# Nanobody substitutions at a NifU C-terminal domain interface

The nanobody covered a largely helical, acid-rich surface of a bacterial NIF system FeS cluster assembly NifU C-terminal domain-containing protein, along with a neighbouring loop and strand. Every structure and binding effect described here came from computational prediction, not from measurement.

Target sequence: MNARQLQDALRDLLEAVMFARDDADDPANELAEHVEGIRQIATYDDVGTLTRDKGLVIEARDGAEFQLTIVQSRPAACSPACDASVGGEEDSR

Starting nanobody (VHH): DVQLVESGGGLVQPGGSLRLSCAASGRPYDAPIMGWFRQAPGKAREFVVAIIRIGKKHDAVSLEGRFTISRDNAKNTVYLQINSLRPEDTAVYYCASTSDYLKPSSFTEGTVDYWGQGTLVTVSS

Folding the sequences together gives this model.
Amino acid sequence: MNARQLQDALRDLLEAVMFARDDADDPANELAEHVEGIRQIATYDDVGTLTRDKGLVIEARDGAEFQLTIVQSRPAACSPACDASVGGEEDSR
Amino acid sequence: DVQLVESGGGLVQPGGSLRLSCAASGRPYDAPIMGWFRQAPGKAREFVVAIIRIGKKHDAVSLEGRFTISRDNAKNTVYLQINSLRPEDTAVYYCASTSDYLKPSSFTEGTVDYWGQGTLVTVSS
Repeated sequence: MNARQLQDALRDLLEAVMFARDDADDPANELAEHVEGIRQIATYDDVGTLTRDKGLVIEARDGAEFQLTIVQSRPAACSPACDASVGGEEDSR
Repeated sequence: DVQLVESGGGLVQPGGSLRLSCAASGRPYDAPIMGWFRQAPGKAREFVVAIIRIGKKHDAVSLEGRFTISRDNAKNTVYLQINSLRPEDTAVYYCASTSDYLKPSSFTEGTVDYWGQGTLVTVSS
């Protein structure tokens, strides 16, 4: 998983809960109190921030705006593709 | 900006079925909630259904489950399947979108950010 994928997953989860806000029959409705103050969400990619960071821009219903920046604190473990690349590619001339 | 283009309207007989399409272009990320409204001659435009990116949906109670919305995110397109068509379903059907989650499942005309031009559905014997 990379920061872009985490950014998009968090956006989707929050939107699903917010969409359930006024629908008592939606199973996610019982979670909606935790996002009650959120009006709108966009990703950093959506708004075109000047940084290459990934994150969310969150607009509250009172007009406050928050930025949640994702900082990767350690690299992903080497994937099977990475292992195959190290073990298999040789440049011959 | 987002542009919404509807297609699939036409003339059908009562009891028939029709599938409407709405393709979004421009900046589709500005349209997390997409849906359909309709306007019968001489009446106010009314909400039909809405859907979000992950496929969760909400429809107007008065439609009795005859309308089914689906969404293809790869094509930025929503579809409206209309079954058991009745003469009272005759209307211009408008695709609509919003990013405002204040009243998301009751998606009202006042919260719509982008409208399509509409596609006419006529149900007559």

Numbering runs sequentially along each chain, without an antibody numbering scheme. At the start, the binder's CDR2 lay along the target helix bearing E15 and F19, CDR3 reached from that helix to loop residue D22 and strand residues R39 and Q40, and CDR1 touched D46. All substitutions were in the binder, each design being compared with the parent sequence, the best so far.

## Design 1

P32->I + I54->T + K103->R was predicted to leave binding about the same. I32 in CDR1 packed against target F19, and R103 in CDR3 formed a salt bridge with target D23. However, T54 in CDR2 barely reached target D12, and in the shifted pose binder K56 lost its salt bridge to D26. Gains and losses may have cancelled, and the parent sequence stayed.

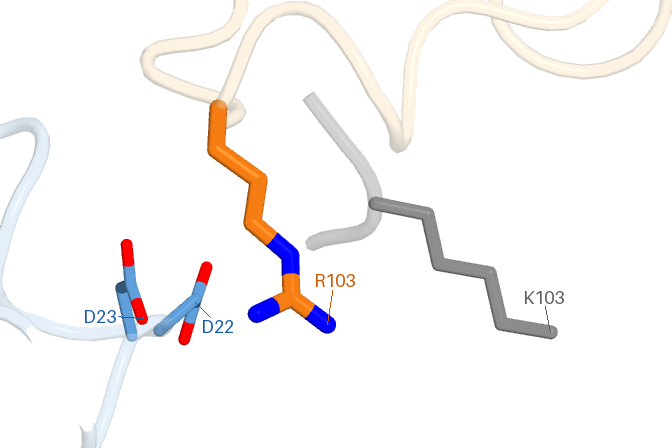
K103->R near target D22 and D23, with the old binder laid onto the new pose (old side chain gray, new orange, target residues blue). Throughout, dashed lines are the polar contacts of just the one model drawn; the text goes by what most predictions agree on, which may be fewer bonds.

## Design 2

A31->V + S99->N + L102->D made little difference to predicted binding and was not kept. In CDR3, D102 traded leucine's packing on target R39 and R61 for a salt bridge with R61, apparently an even exchange. N99 still rested on target Q40 but lacked serine's hydrogen bond. Position 31 had no stable contact either way.

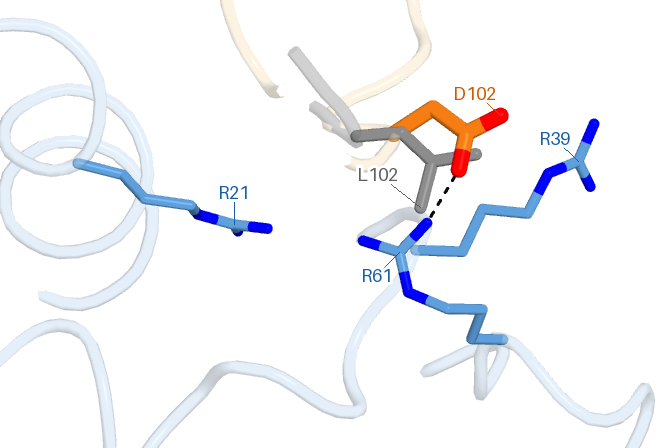
L102->D beside target R21, R39 and R61.

## Design 3

I52->T + S99->N + K103->R was predicted to weaken binding, and no reliable pose emerged. I52 in CDR2 had packed on target F19, which a smaller, polar threonine would probably cover less well. The other two substitutions had each appeared in neutral designs, making T52 the likeliest cause, although it was not tested alone.

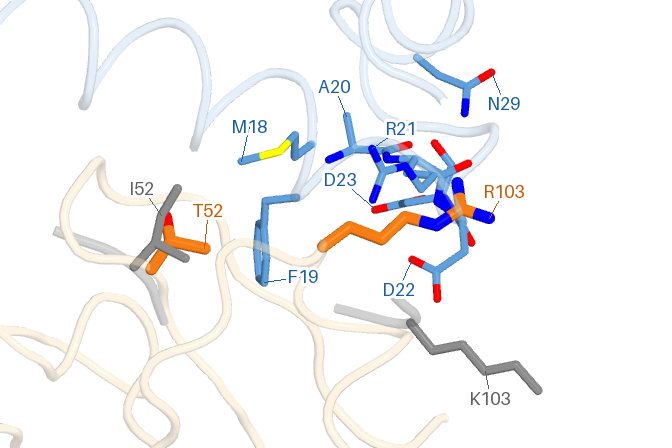
K103->R and I52->T laid onto the earlier pose, near target residues including F19, D22 and D23.

## Design 4

With Y29->N, predicted binding was essentially unchanged. This CDR1 position still packed on target D46 and added a hydrogen bond to it, while binder S99 lost its packing on Q40. The aromatic ring seemed dispensable here, but the parent sequence remained.

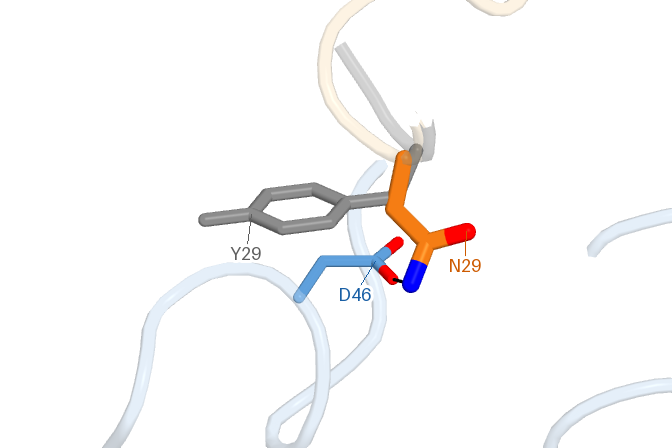
Y29->N next to target D46.

## Design 5

Weaker binding was predicted for P104->H. The CDR3 proline had packed against target F19 and D22, and the variant could not be placed with confidence. Proline restricts the backbone and offers a compact nonpolar ring, and histidine may have compromised both loop shape and fit.

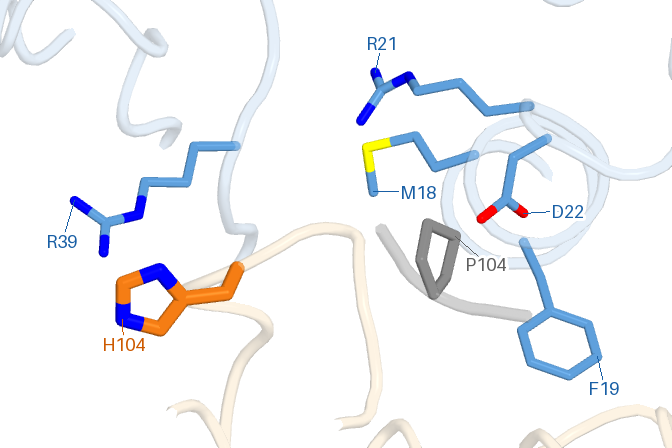
P104->H laid onto the earlier pose, near target M18, F19, R21, D22 and R39.

## Design 6

Y29->V + I52->M + R53->S was predicted neither to strengthen nor to weaken binding, and was set aside. M52 kept the hydrophobic contact with target F19. S53 replaced a salt bridge to target E15 with a hydrogen bond, but also removed a positive charge near target R11, possibly offsetting that loss. V29 left D46, and the pose shifted, bringing binder P32 and I54 onto F19.

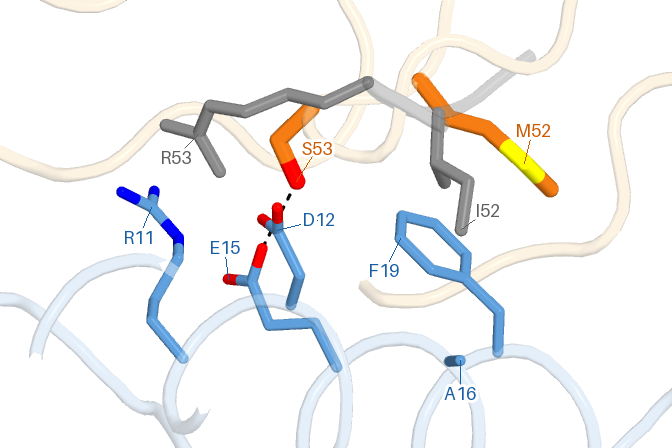
R53->S and I52->M facing target R11, D12, E15, A16 and F19.

## Design 7

S99->N + K103->R + F107->P was predicted to strengthen binding and became the parent sequence. Direct contacts did not explain the gain: N99 only grazed target R39 and Q40, R103 grazed D22, and position 107 still had no lasting contact. Elsewhere, binder D30 gained a hydrogen bond to Q40 and P104 packed on R21, while Y101 lost contacts with E15 and R21. Proline may have stiffened CDR3 helpfully, but no substitution was isolated.

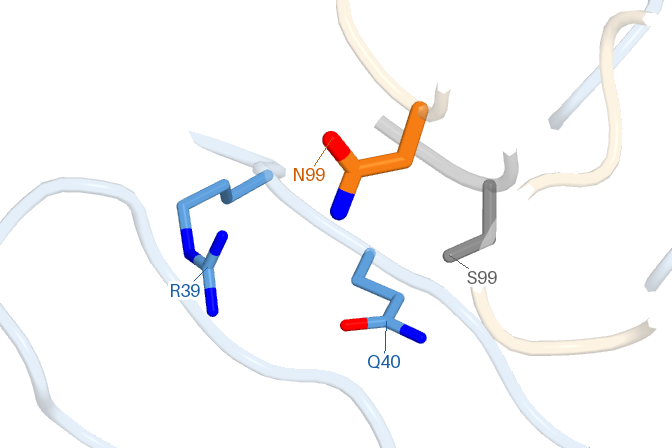
S99->N beside target R39 and Q40.

## Design 8

Y101->W brought a predicted strengthening of binding and was carried forward. In the parent sequence, this CDR3 tyrosine had packed on target M18 and F19, and tryptophan kept both while also reaching E15. The broader indole ring probably covered this nonpolar part of the helix more fully. Binder A50 also gained contact with F19, and K56 a hydrogen bond to the A16 backbone, though binder I33 left F19.

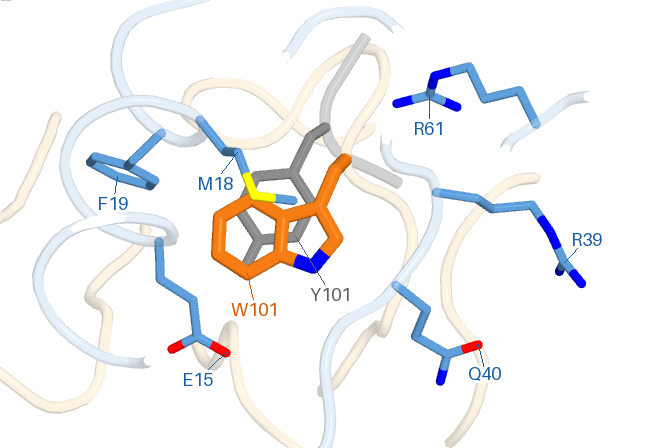
Y101->W among target E15, M18, F19, R39, Q40 and R61.

## Design 9

For I54->E + L102->I + S106->I, binding was predicted to weaken greatly, with no dependable pose. I54 had packed on target D12, where glutamate would bring like charges together. L102 and S106 had made backbone hydrogen bonds to target R21 and D22, respectively, which beta-branched isoleucines might disturb. Any of the three could have been responsible.

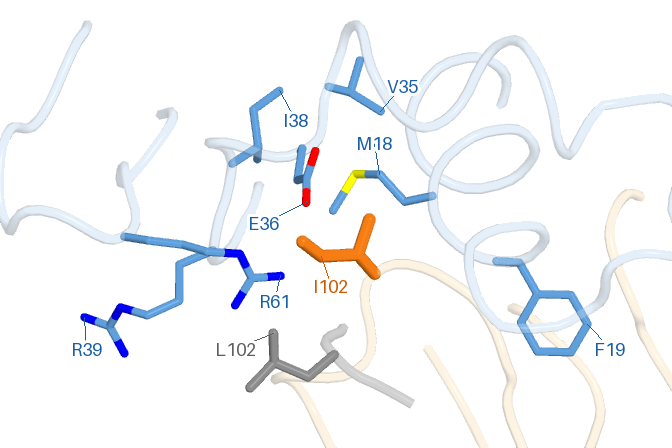
L102->I laid onto the earlier pose, near target residues including M18, F19, R39 and R61.

## Design 10

I52->K was predicted to weaken binding severely, and the complex could not be modelled confidently. Isoleucine had packed on target F19, so lysine probably put a charge where nonpolar contact was needed, despite the acidic surroundings. This agreed with the tolerance of methionine in design 6 and the suspicion about threonine in design 3.

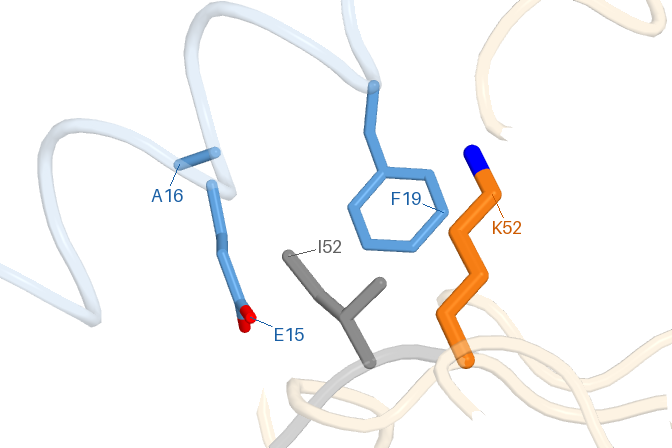
I52->K near target E15, A16 and F19.

## Design 11

A large predicted weakening followed W101->L. Leucine packed on target E15, M18, R39 and I41 and made backbone hydrogen bonds to R21 and R39, yet it lost F19, as did binder P104. The added contacts apparently could not replace a broad aromatic face against that phenylalanine.

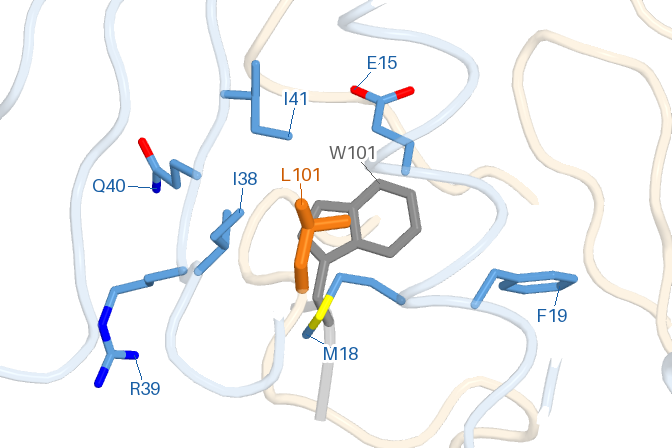
W101->L among target residues including E15, M18, F19, R39 and I41.

## Design 12

S106->N had no appreciable effect on predicted binding, so serine was retained. Asparagine preserved this CDR3 position's backbone hydrogen bond to target D22 and added side-chain bonds to the same residue. Such bonds may gain little on an exposed loop, where water competes for them.

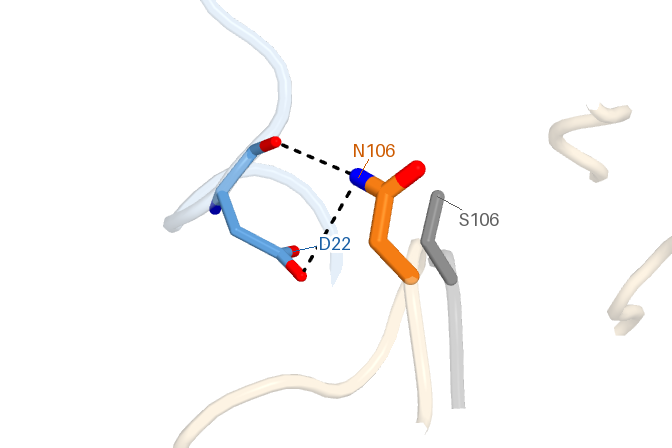
S106->N beside target D22.

## Design 13

P104->I was predicted to leave binding much weaker. Isoleucine still packed on target F19 but lost proline's contacts with R21 and D22, and binder L102 lost its backbone bond to R21. Hydrophobicity alone seemed insufficient, suggesting that proline's shape held CDR3 against the target loop.

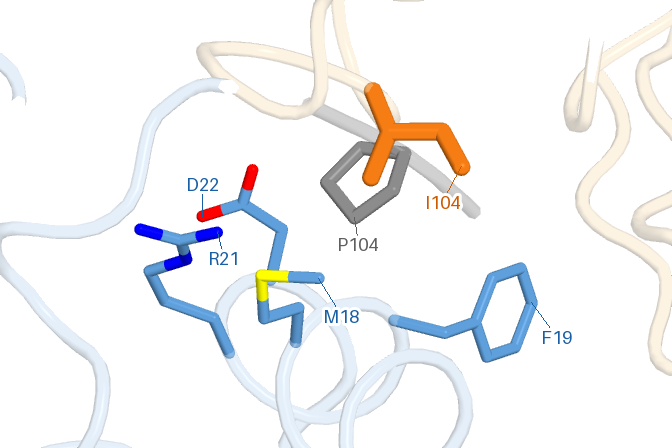
P104->I near target M18, F19, R21 and D22.

## Design 14

W101->Y + S106->G + T108->G weakened predicted binding sharply. Tyrosine contacted the same target residues as tryptophan, but G106 lost the hold on D22, and binder L102 no longer bonded to R21. Position 108 had no steady contact before or after. Undoing the design 8 substitution probably contributed, and two glycines may have loosened CDR3, though their shares could not be separated.

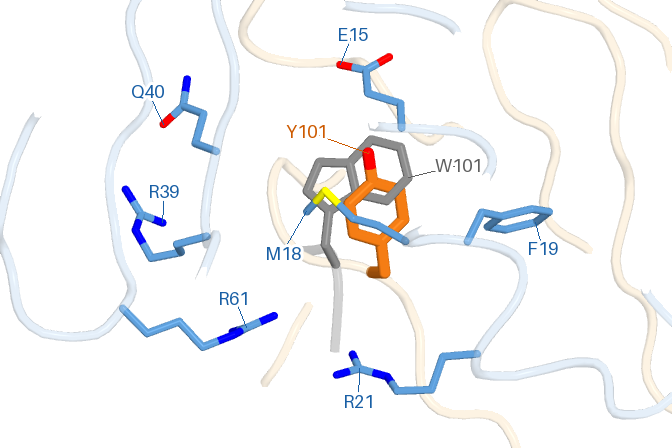
W101->Y among target residues including E15, M18, F19 and R21.

## Design 15

Binding was predicted to be far weaker with P104->E. Glutamate gave up proline's packing on target F19 and R21 and only brushed D22, while binder S105 lost a hydrogen bond to D22. Charge repulsion may have contributed, but the results with histidine and isoleucine pointed to the missing proline as the shared problem.

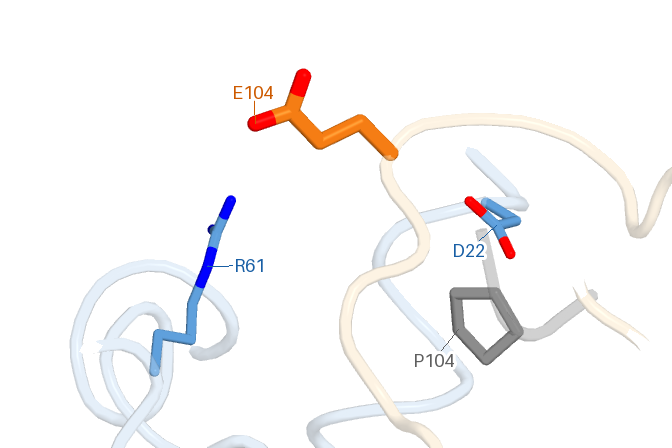
P104->E near target D22 and R61, with the old binder laid onto the new pose.

## Design 16

P32->N was predicted to weaken binding. The CDR1 proline had hardly touched target E15, and asparagine made only marginal contact with E15, Q40 and I41. Binder A50, K56 and L102 lost contacts with F19, A16 and R21, respectively, so the effect was probably indirect. Isoleucine here had been part of a neutral design, hinting that nonpolar character mattered.

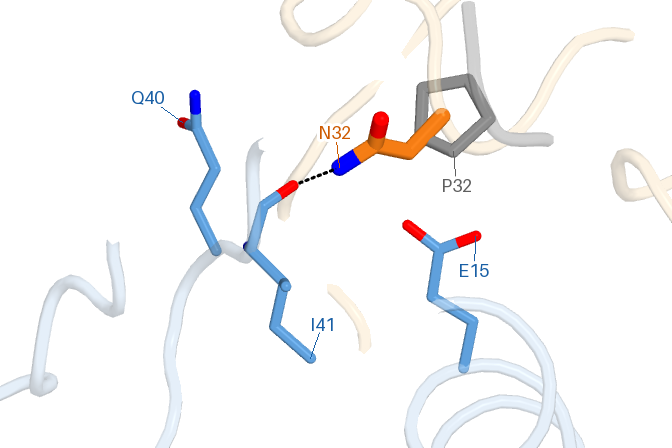
P32->N near target E15, Q40 and I41.

## What the predictions favor

Design 8 was the best overall, carrying S99->N + Y101->W + K103->R + F107->P. It was predicted to bind much more strongly than the starting nanobody, with moderate confidence in the modelled interface.

Final sequence: DVQLVESGGGLVQPGGSLRLSCAASGRPYDAPIMGWFRQAPGKAREFVVAIIRIGKKHDAVSLEGRFTISRDNAKNTVYLQINSLRPEDTAVYYCASTNDWLRPSSPTEGTVDYWGQGTLVTVSS

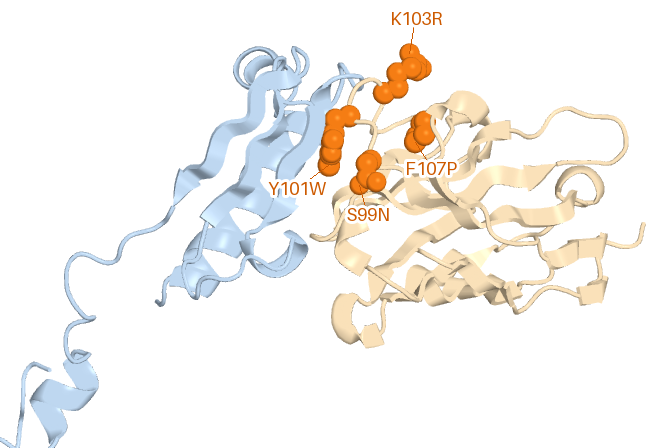
The whole final complex, with the target pale blue, the binder pale orange and side chains that differ from the start as orange spheres.

The predictions favored a binder that enclosed target F19 and gripped the adjoining R21 and D22. That meant a large aromatic at binder position 101, with tryptophan the best tried, a hydrophobic side chain at 52, and proline at 104. Around this core, K56 paired with target D26, while serines 105 and 106 hydrogen-bonded to D22, with asparagine also tolerated at 106. N99, R103 and P107 were favored as a set.

Binder positions 29 and 53 were more permissive, and extra hydrogen bonds or salt bridges at the edges did not by themselves raise predicted affinity. The models argued against lysine at 52, leucine at 101, asparagine at 32 and every replacement tried for P104. With less certainty, they also disfavored threonine at 52, an acid facing target D12, and glycines or isoleucines in the CDR3 stretch that held the target loop.